The starting design is a helical minibinder of 91 residues, modelled against a bacterial molybdenum-pterin-binding protein.

Target sequence: MIEAKISFINSHEGINLIEFTNEIQKFYMLSLELDENIKIHQKVNLSFKSTECLIHKERLNTSFINEFYVKIEAIFQGKIITIVRVKNEFCIFEAQISTKAFNNLNLTTNECIYVYINPSSLFIKEYLC

Starting binder sequence: NRRQQMERNFRQFRQQLQQQLRQVRQRVERGGPEERVFRRFLRFAEREHRRLRDDRRVFAYLQMAKQEIVNLYGDEALRVLGQRFAQMARQ

In silico complex, binder last:
């Protein structure tokens, strides 16, 4: 989970692009629902599913605009599924990828990589005080 | 004219979709993420997809709503909604 606060809301025809900041970087979420708690300065915990992670060794200009520069802390390689645990100064999470993709990417522990999350995959897990 | 009617129908659809999302949240808060909650949303989605098939925005909004529900409520929502939305997408 990533602690952040709402910094901007762009709305058109019932679709909202919500911007968050944690003083280090920005995050973006697509939403149809504007809960009464969705307002500028509202603190939240952000989350996404481990299966929604796009991993690449180099920076990409991609439609998955939530970018995380992270270090590989651990690799749990299975026969079909590999779990890659990553962290940086404000987050720790797991990415679940196929072992074929893991091998193709040639990932190693302690390597720094990029992880991308689609705005449609990011969600508010909880509102904070 | 037809464009004006399409826009009125789309606005009405958006209002109904917002009501459906609130009802899903309220029902889950009251009784948990039960299959029947998501089946109720599914019936609304299939009806509107058929009724407003000429407006491509309708299915796009329904897909976004499904994704929000799956994000929040997990495997229970995915089990009910996943394959049915995949079937609608191929139509």
């Amino acid at each position: 989970m990533i602690e952040a606060k709402i910094s901007f809301i762009n709305s058109h025809e019932g679709i909202n692009l919500i911007e968050f900041t944690n003083e280090i970087q920005k995050f973006y979420m697509l939403s149809l629902e504007l809960d009464e708690n969705i307002k500028i300065h509202q603190k939240v915990n952000l989350s996404f599913k481990s299966t929604e992670c796009l991993i690449h060794k180099e920076r990409l200009n991609t439609s998955f605009i939530n970018e995380f520069y992270v270090k590989i802390e651990a690799i749990f390689q299975g026969k079909i599924i590999t779990i890659v645990r990553v962290k940086n100064e404000f987050c720790i999470f797991e990415a679940q990828i196929s072992t074929k993709a893991f091998n193709n990417l040639n990932l190693t522990t302690n390597e720094c990589i990029y992880v991308y999350i689609n705005p449609s995959s990011l969600f508010i897990k909880e509102y904070l005080c | 004219n037809r464009r004006q009617q399409m826009e009125r129908n789309f606005r009405q659809f958006r209002q109904q979709l917002q009501q459906q999302l609130r009802q899903v949240r309220q029902r889950v808060e009251r009784g948990g993420p039960e299959e029947r909650v998501f089946r109720r949303f599914l019936r609304f989605a299939e009806r509107e997809h058929r009724r407003l098939r000429d407006d491509r925005r309708v299915f796009a909004y329904l897909q976004m709503a499904k994704q929000e529900i799956v994000n929040l409520y997990g495997d229970e929502a995915l089990r009910v909604l996943g394959q049915r939305f995949a079937q609608m997408a191929r139509q």

The structures and binding effects described here are all computed, and none has been measured.

The binder rests on the target through two helices. On helix 1, Arg14 hydrogen-bonds to the backbone of target Glu13, Gln18 bonds to the backbone of target Leu32, Leu21 lies against Leu32, and Arg25 forms salt bridges with target Glu33 and Asp35. On helix 3, Tyr61 and Met64 cover target Ile15 and Leu32, Tyr61 and Glu68 bond to the backbone of Glu13 and Leu32 respectively, and Asn71 reaches target Ser120 and Phe123.

Each variant is compared with the parent sequence, meaning the best design up to that point. Mutations are always in the binder.

## Position 64

For Met64 to Phe, the model predicts greatly impaired binding. Met64, on helix 3, nestles against target Ile15 and Leu32, whereas the variant has no reliable placement on the target. Both side chains are hydrophobic, so shape is a plausible cause: methionine can bend around its neighbours as a rigid ring cannot.

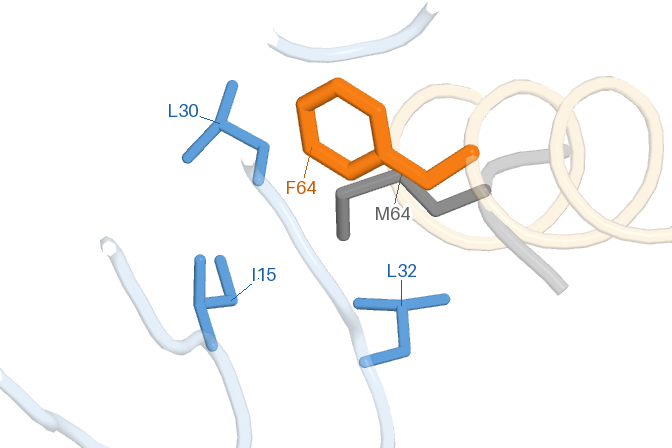
Met64 to Phe near target Ile15, Leu30 and Leu32, with the old side chain gray, the new one orange and target residues blue. Throughout, dashed lines are the polar contacts of just the one model drawn; the text follows the consensus of the predictions, so the two can differ.

## Positions 25 and 64

With Arg25 to Tyr and Met64 to Tyr, the variant is likely a far poorer binder than the parent sequence. No dependable complex emerges. Tyrosine lacks the positive charge that pairs Arg25 with target Glu33 and Asp35, and position 64 again receives a ring. Either mutation could be responsible.

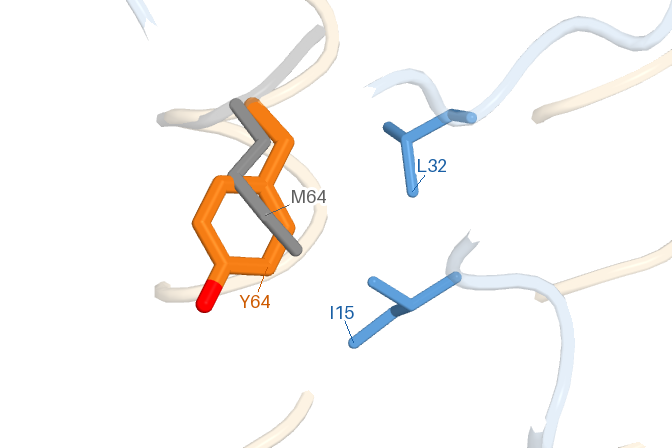
Met64 to Tyr near target Ile15 and Leu32, with the variant laid onto the parent's pose.

## Positions 26 and 72

Changing Gln26 to Arg and Leu72 to Arg is predicted to be about neutral for binding. Neither residue at position 26 holds a lasting contact. On helix 3, Leu72 grazes target Phe123 and Ile124, while arginine grazes only Ile124. Elsewhere, binder Arg25 loses its salt bridge to Asp35, and binder Glu68 comes close to the like-charged target Glu33. The parent stays.

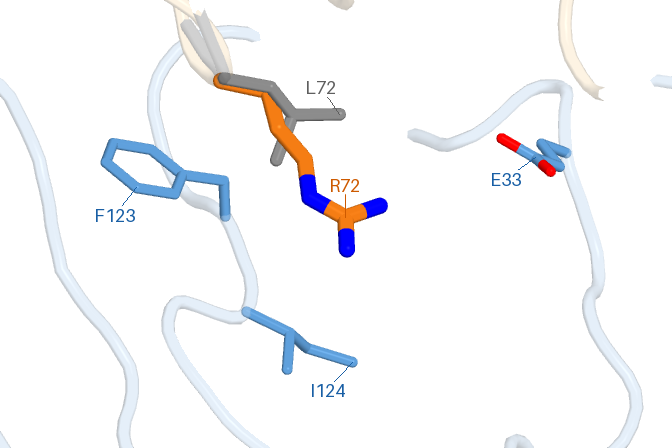
Leu72 to Arg, with target Glu33, Phe123 and Ile124.

## Position 10

For Phe10 to Met, the model predicts essentially unaltered binding. Phe10, on helix 1, only brushes target Glu13, and methionine makes no consistent contact. There seems little to lose at this fringe of the interface, and the mutation is not kept.

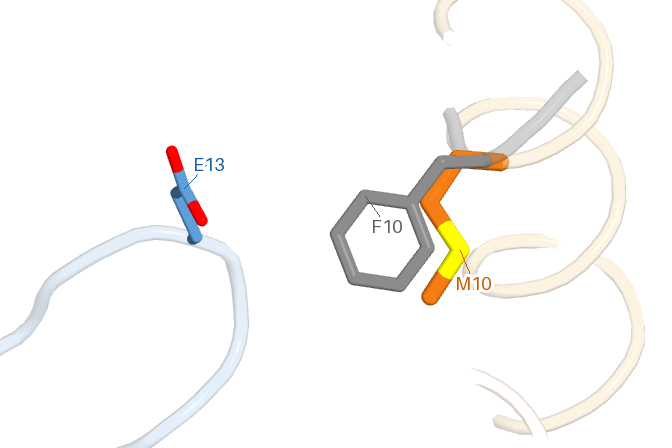
Phe10 to Met beside target Glu13.

## Positions 21 and 64

Leu21 to Met together with Met64 to Phe likely gives a much weaker binder than the parent. Both original residues lie against target Leu32, and the variant finds no convincing fit. Phe64 alone already has this effect, so we learn little about methionine at 21.

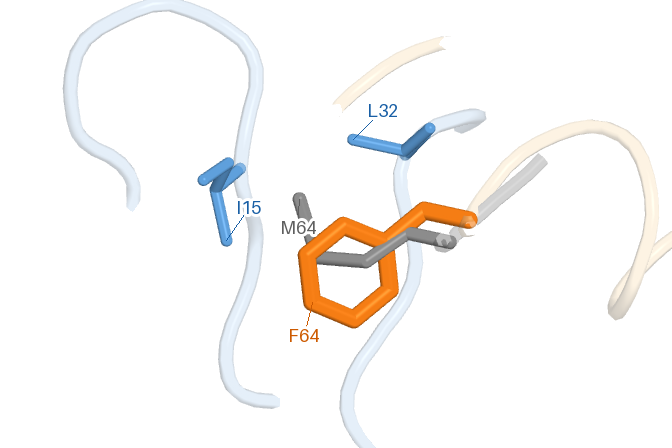
Met64 to Phe in the double mutant, with target Ile15 and Leu32.

## Position 68

Changing Glu68 to Leu is predicted to hurt binding. Glu68, on helix 3, rests on target Ser31 and Leu32 and hydrogen-bonds to the Leu32 backbone. A leucine side chain cannot make that bond, which may be why the variant's placement becomes uncertain. The parent is unchanged.

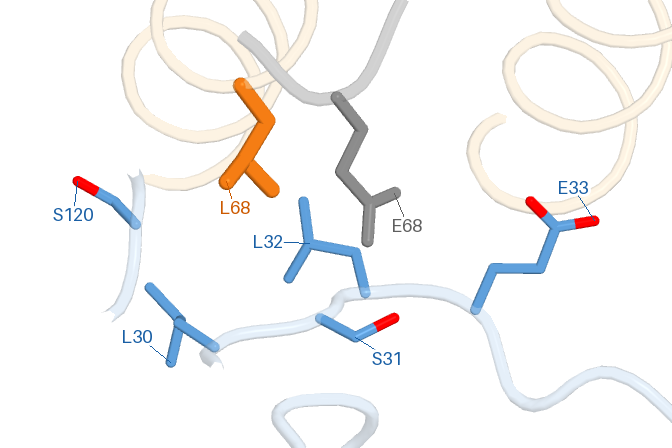
Glu68 to Leu, with target Leu30, Ser31, Leu32, Glu33 and Ser120.

## Positions 68 and 72

For Glu68 to Leu combined with Leu72 to Arg, the model predicts greatly improved binding. Leu68 gives up the backbone bond and packs against target Leu32 and Ser120. One helical turn along, Arg72 lies on target Phe123, which Leu72 hardly reached. Binder Asn71 leaves Phe123 and gains hydrogen bonds to Ser120 and Ser121. Binder Gln18 trades its Leu32 backbone bond for packing on Glu33, and Tyr61 leaves Leu32.

Leu68 is unfavorable alone, and Arg72 brings no gain when paired with Arg26, so the two appear to cooperate, perhaps by settling helix 3 against the serines. This variant becomes the parent sequence.

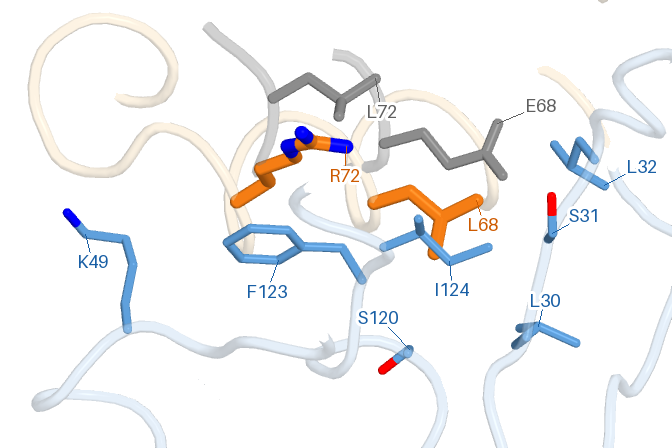
Glu68 to Leu and Leu72 to Arg, with target residues including Leu32, Ser120, Phe123 and Ile124.

## Position 17

With Leu17 to Met, the variant is likely a poorer binder than its parent. Leu17, on helix 1, just reaches target Leu32, and methionine keeps no regular contact. So faint a touch hardly explains the loss. Leucine stays.

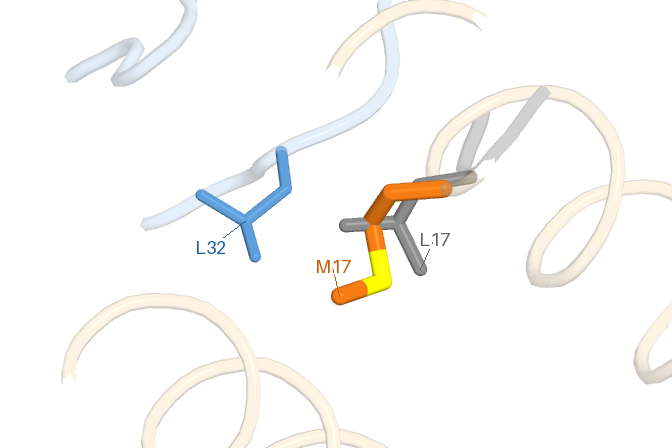
Leu17 to Met near target Leu32.

## Positions 14 and 72

Changing Arg14 to His and Arg72 to Val is expected to hurt binding severely. Arg14 lies along target Glu13 and bonds to its backbone, while Arg72 rests on Phe123. The variant cannot be placed reliably. Both replacements are shorter and may fall short of these partners, but their effects cannot be separated.

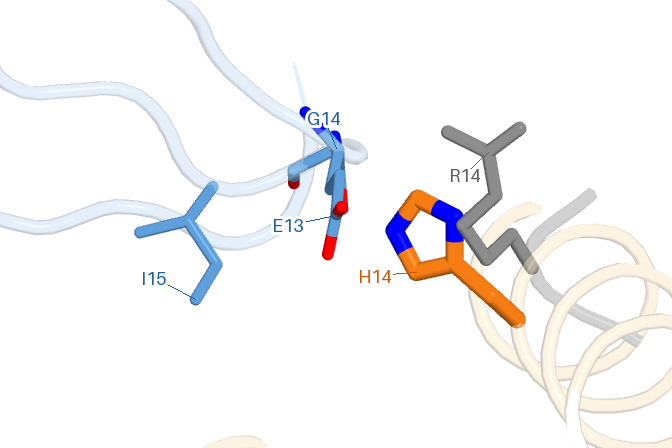
Arg14 to His, with target Glu13, Gly14 and Ile15.

## Position 18

For Gln18 to Ala, the model predicts improved binding. In the parent, Gln18 no longer bonds to the target backbone and simply leans on Glu33. Alanine keeps that contact, and binder Arg22, a turn further along helix 1, now packs on Glu33 too. The smaller, helix-favoring residue may let this basic stretch approach the acidic loop more closely. Ala18 is carried forward.

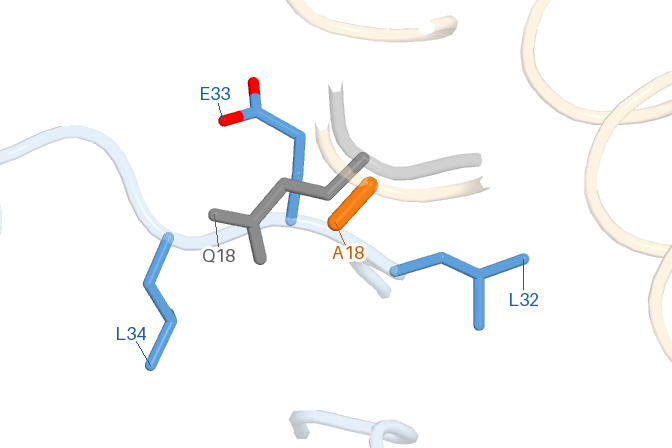
Gln18 to Ala, with target Leu32, Glu33 and Leu34.

## Positions 21 and 64 again

Leu21 to Glu with Met64 to Tyr likely makes a far poorer binder than the parent. Leu21 covers target Leu32, Met64 covers Ile15, and the variant has no trustworthy pose. A charge on a hydrophobic contact and a ring at 64 are both plausible causes.

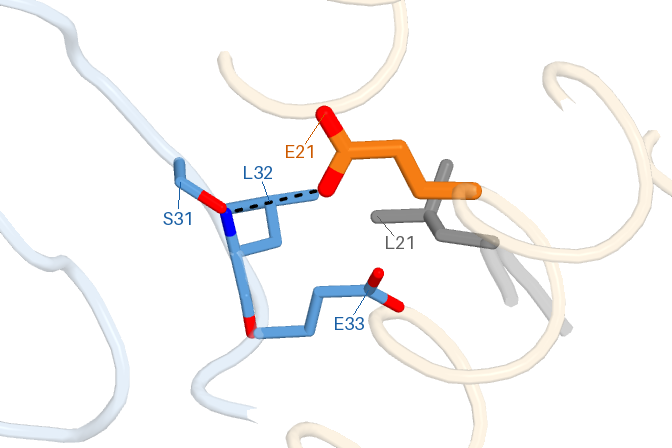
Leu21 to Glu, with target Ser31, Leu32 and Glu33.

## Positions 14 and 68

Changing Arg14 to Ile and Leu68 to Tyr is predicted to hurt binding greatly. The model settles on no clear complex. Isoleucine cannot supply the side-chain hydrogen bond to target Glu13. Tyrosine may also be too bulky for the space among target Leu30, Ser31, Leu32 and Ser120 that Leu68 fills in this parent.

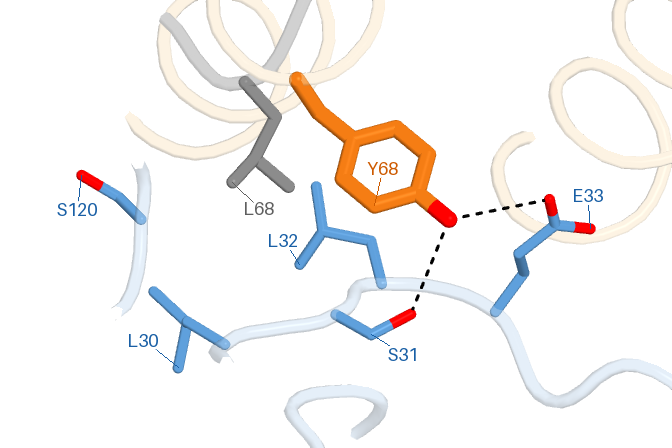
Leu68 to Tyr, with target Leu30, Ser31, Leu32, Glu33 and Ser120.

## Positions 68 and 71

For Leu68 to Gln and Asn71 to Ser, the model predicts impaired binding. Gln68 bonds to the backbone of target Leu32, as the original glutamate did, but packs only on Ser31. Ser71 bonds to target Glu52 and touches Ser121, without asparagine's hydrogen bonds to Ser120 and Ser121. Binder Met64 regains Leu32, while Arg72 loses a backbone bond to Ile124 present in the parent. The new contacts apparently do not repay those lost.

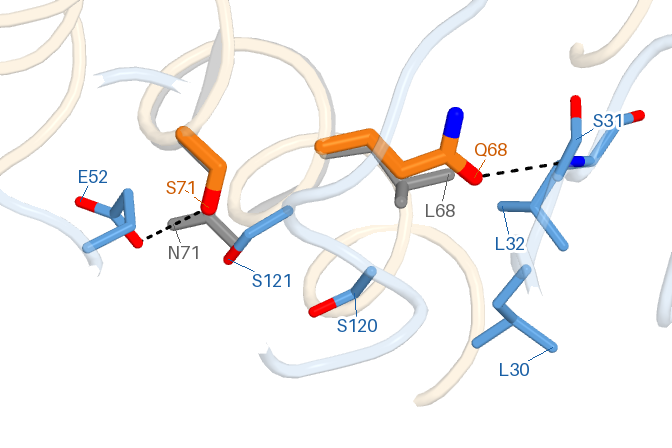
Leu68 to Gln and Asn71 to Ser, with target residues including Leu32, Glu52, Ser120 and Ser121.

## Positions 6 and 78

With Met6 to Arg and Leu78 to Glu, the variant is likely a better binder than the parent. Neither position, on helices 1 and 4 respectively, has a lasting target contact before or after. The contacts therefore do not explain the gain, and neither mutation can be credited alone. Both join the parent sequence.

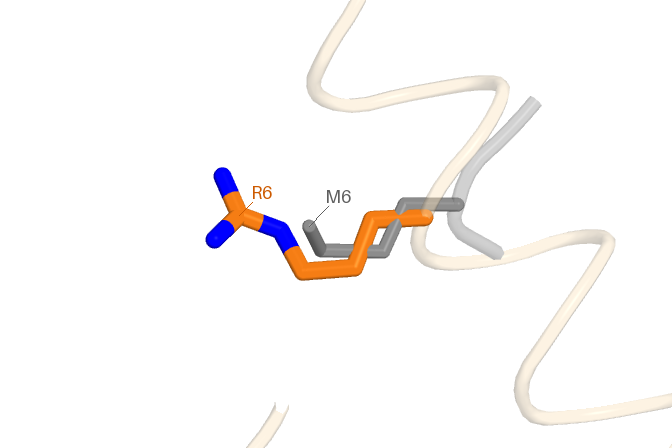
Met6 to Arg, with no target residue close enough to be drawn.

## Positions 21 and 22

Changing Leu21 to Glu and Arg22 to Lys is expected to hurt binding sharply. Glu21 still touches target Leu32 but loses leucine's contact with Glu33, and binder Ala18 loses Glu33 too. Lys22 packs on Glu33 as arginine did. Suspicion falls mainly on Glu21, a negative charge beside a hydrophobic residue in an acidic loop, although it is not tested alone.

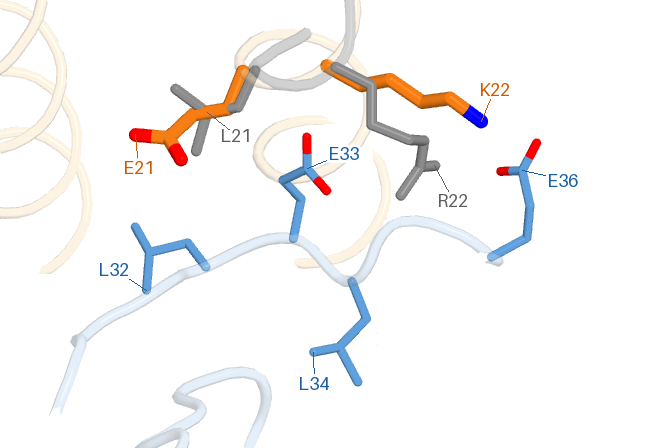
Leu21 to Glu and Arg22 to Lys, with target Leu32, Glu33, Leu34 and Glu36.

## Position 68 again

For Leu68 to Gln alone, the model predicts greatly impaired binding. Glutamine exchanges packing on target Leu32 and Ser120 for a hydrogen bond to the Leu32 backbone. Binder Asn71 also loses its packing and a hydrogen bond at Ser120. With Arg72 present, leucine's packing and its apparent support of Asn71 seem worth more than the backbone bond.

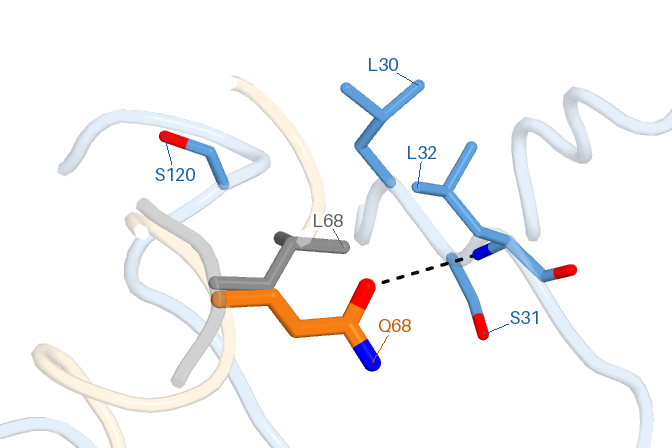
Leu68 to Gln, with target Leu30, Ser31, Leu32 and Ser120.

## Positions 72 and 74

Arg72 to Tyr with Gly74 to Phe likely yields a much poorer binder than the parent. The variant lacks a credible pose. Tyrosine may not reproduce the way Arg72 both lies on target Phe123 and bonds to the Ile124 backbone. Gly74 sits in a binder loop, skimming target Lys49, where a large ring could crowd the target or distort the turn.

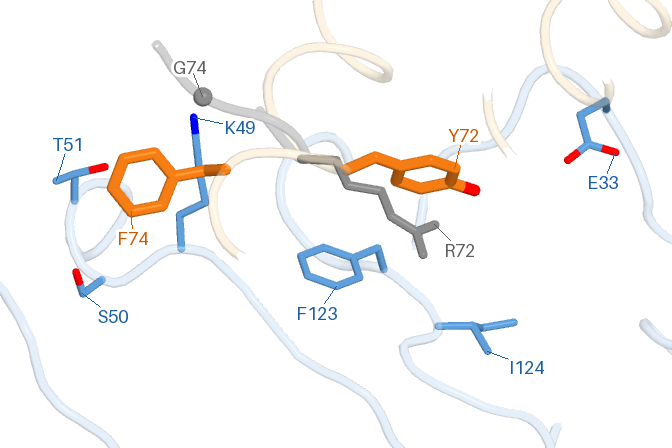
Arg72 to Tyr and Gly74 to Phe, with target residues including Lys49, Phe123 and Ile124.

## Positions 14 and 72 again

Changing Arg14 to Lys and Arg72 to Thr is predicted to hurt binding badly. Again, no reliable complex forms. Lysine keeps the charge near target Glu13 but lacks arginine's flat hydrogen-bonding head, and threonine is probably too short to span Phe123 and Ile124. Conserving charge at 14 does not save this pair, though Thr72 could account for the whole loss.

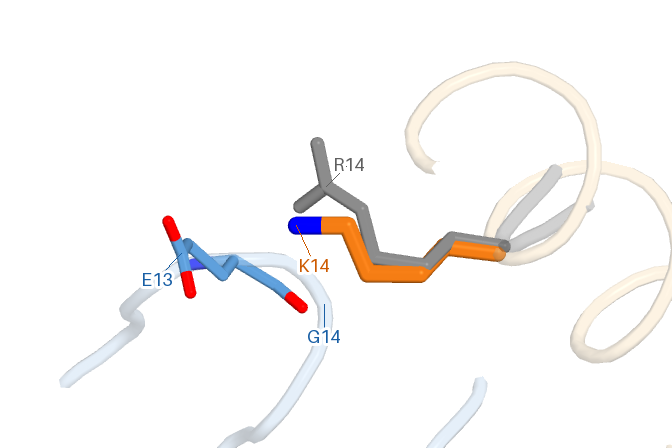
Arg14 to Lys near target Glu13 and Gly14, with the variant laid onto the parent's pose.

## Positions 18 and 54

For Ala18 to Gln and Asp54 to Asn, the model predicts impaired binding. Both residues at 18 pack on target Glu33, and position 54, in a binder loop, stays clear of the target. The contacts show no obvious cause. The result agrees with the earlier preference for alanine, although Asn54 may contribute.

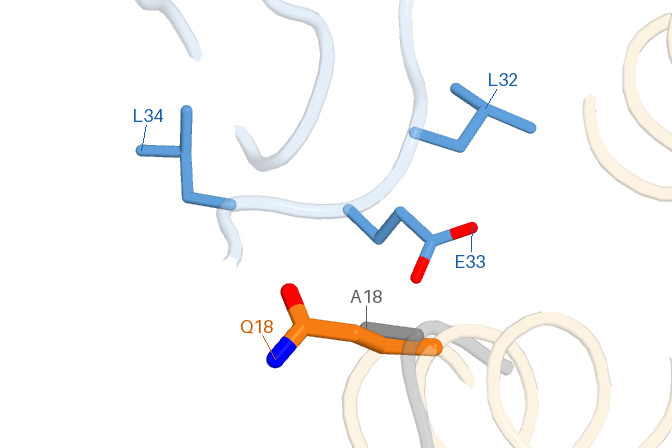
Ala18 to Gln, with target Leu32, Glu33 and Leu34.

The best design overall carries Met6 to Arg, Gln18 to Ala, Glu68 to Leu, Leu72 to Arg and Leu78 to Glu. It is predicted to bind far better than the starting design, with a confidently modelled interface.

Final binder sequence: NRRQQRERNFRQFRQQLAQQLRQVRQRVERGGPEERVFRRFLRFAEREHRRLRDDRRVFAYLQMAKQLIVNRYGDEAERVLGQRFAQMARQ

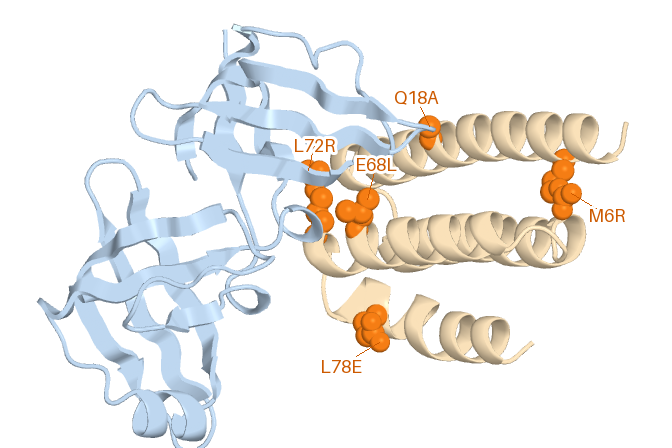
The whole final complex, with the target pale blue, the binder pale orange and side chains that differ from the start as orange spheres.

The predictions favor a binder with a nonpolar, non-aromatic core over target Ile15 and Leu32: leucine at 21 and 68, and flexible methionine at 64. Leu68 pays off in company with Arg72, whose long side chain reaches target Phe123 and the Ile124 backbone. Between them, Asn71 supplies hydrogen bonds to target Ser120 and Ser121.

On helix 1, the favored design has a small residue at 18 and basic residues at 22 and 25 facing the acidic loop of Glu33 and Asp35. Arg14 and Tyr61 hold the backbone of target Glu13. The support for Arg14, Leu21, Arg25 and Asn71 comes from contacts and paired mutations, and Tyr61 is never varied, so these preferences are less certain.

The predictions argue most directly against an aromatic ring at 64, methionine at 17, and glutamine at 68 once Arg72 is in place. More tentatively, they disfavor a negative charge at 21 and the loss of arginine at 14 or 72.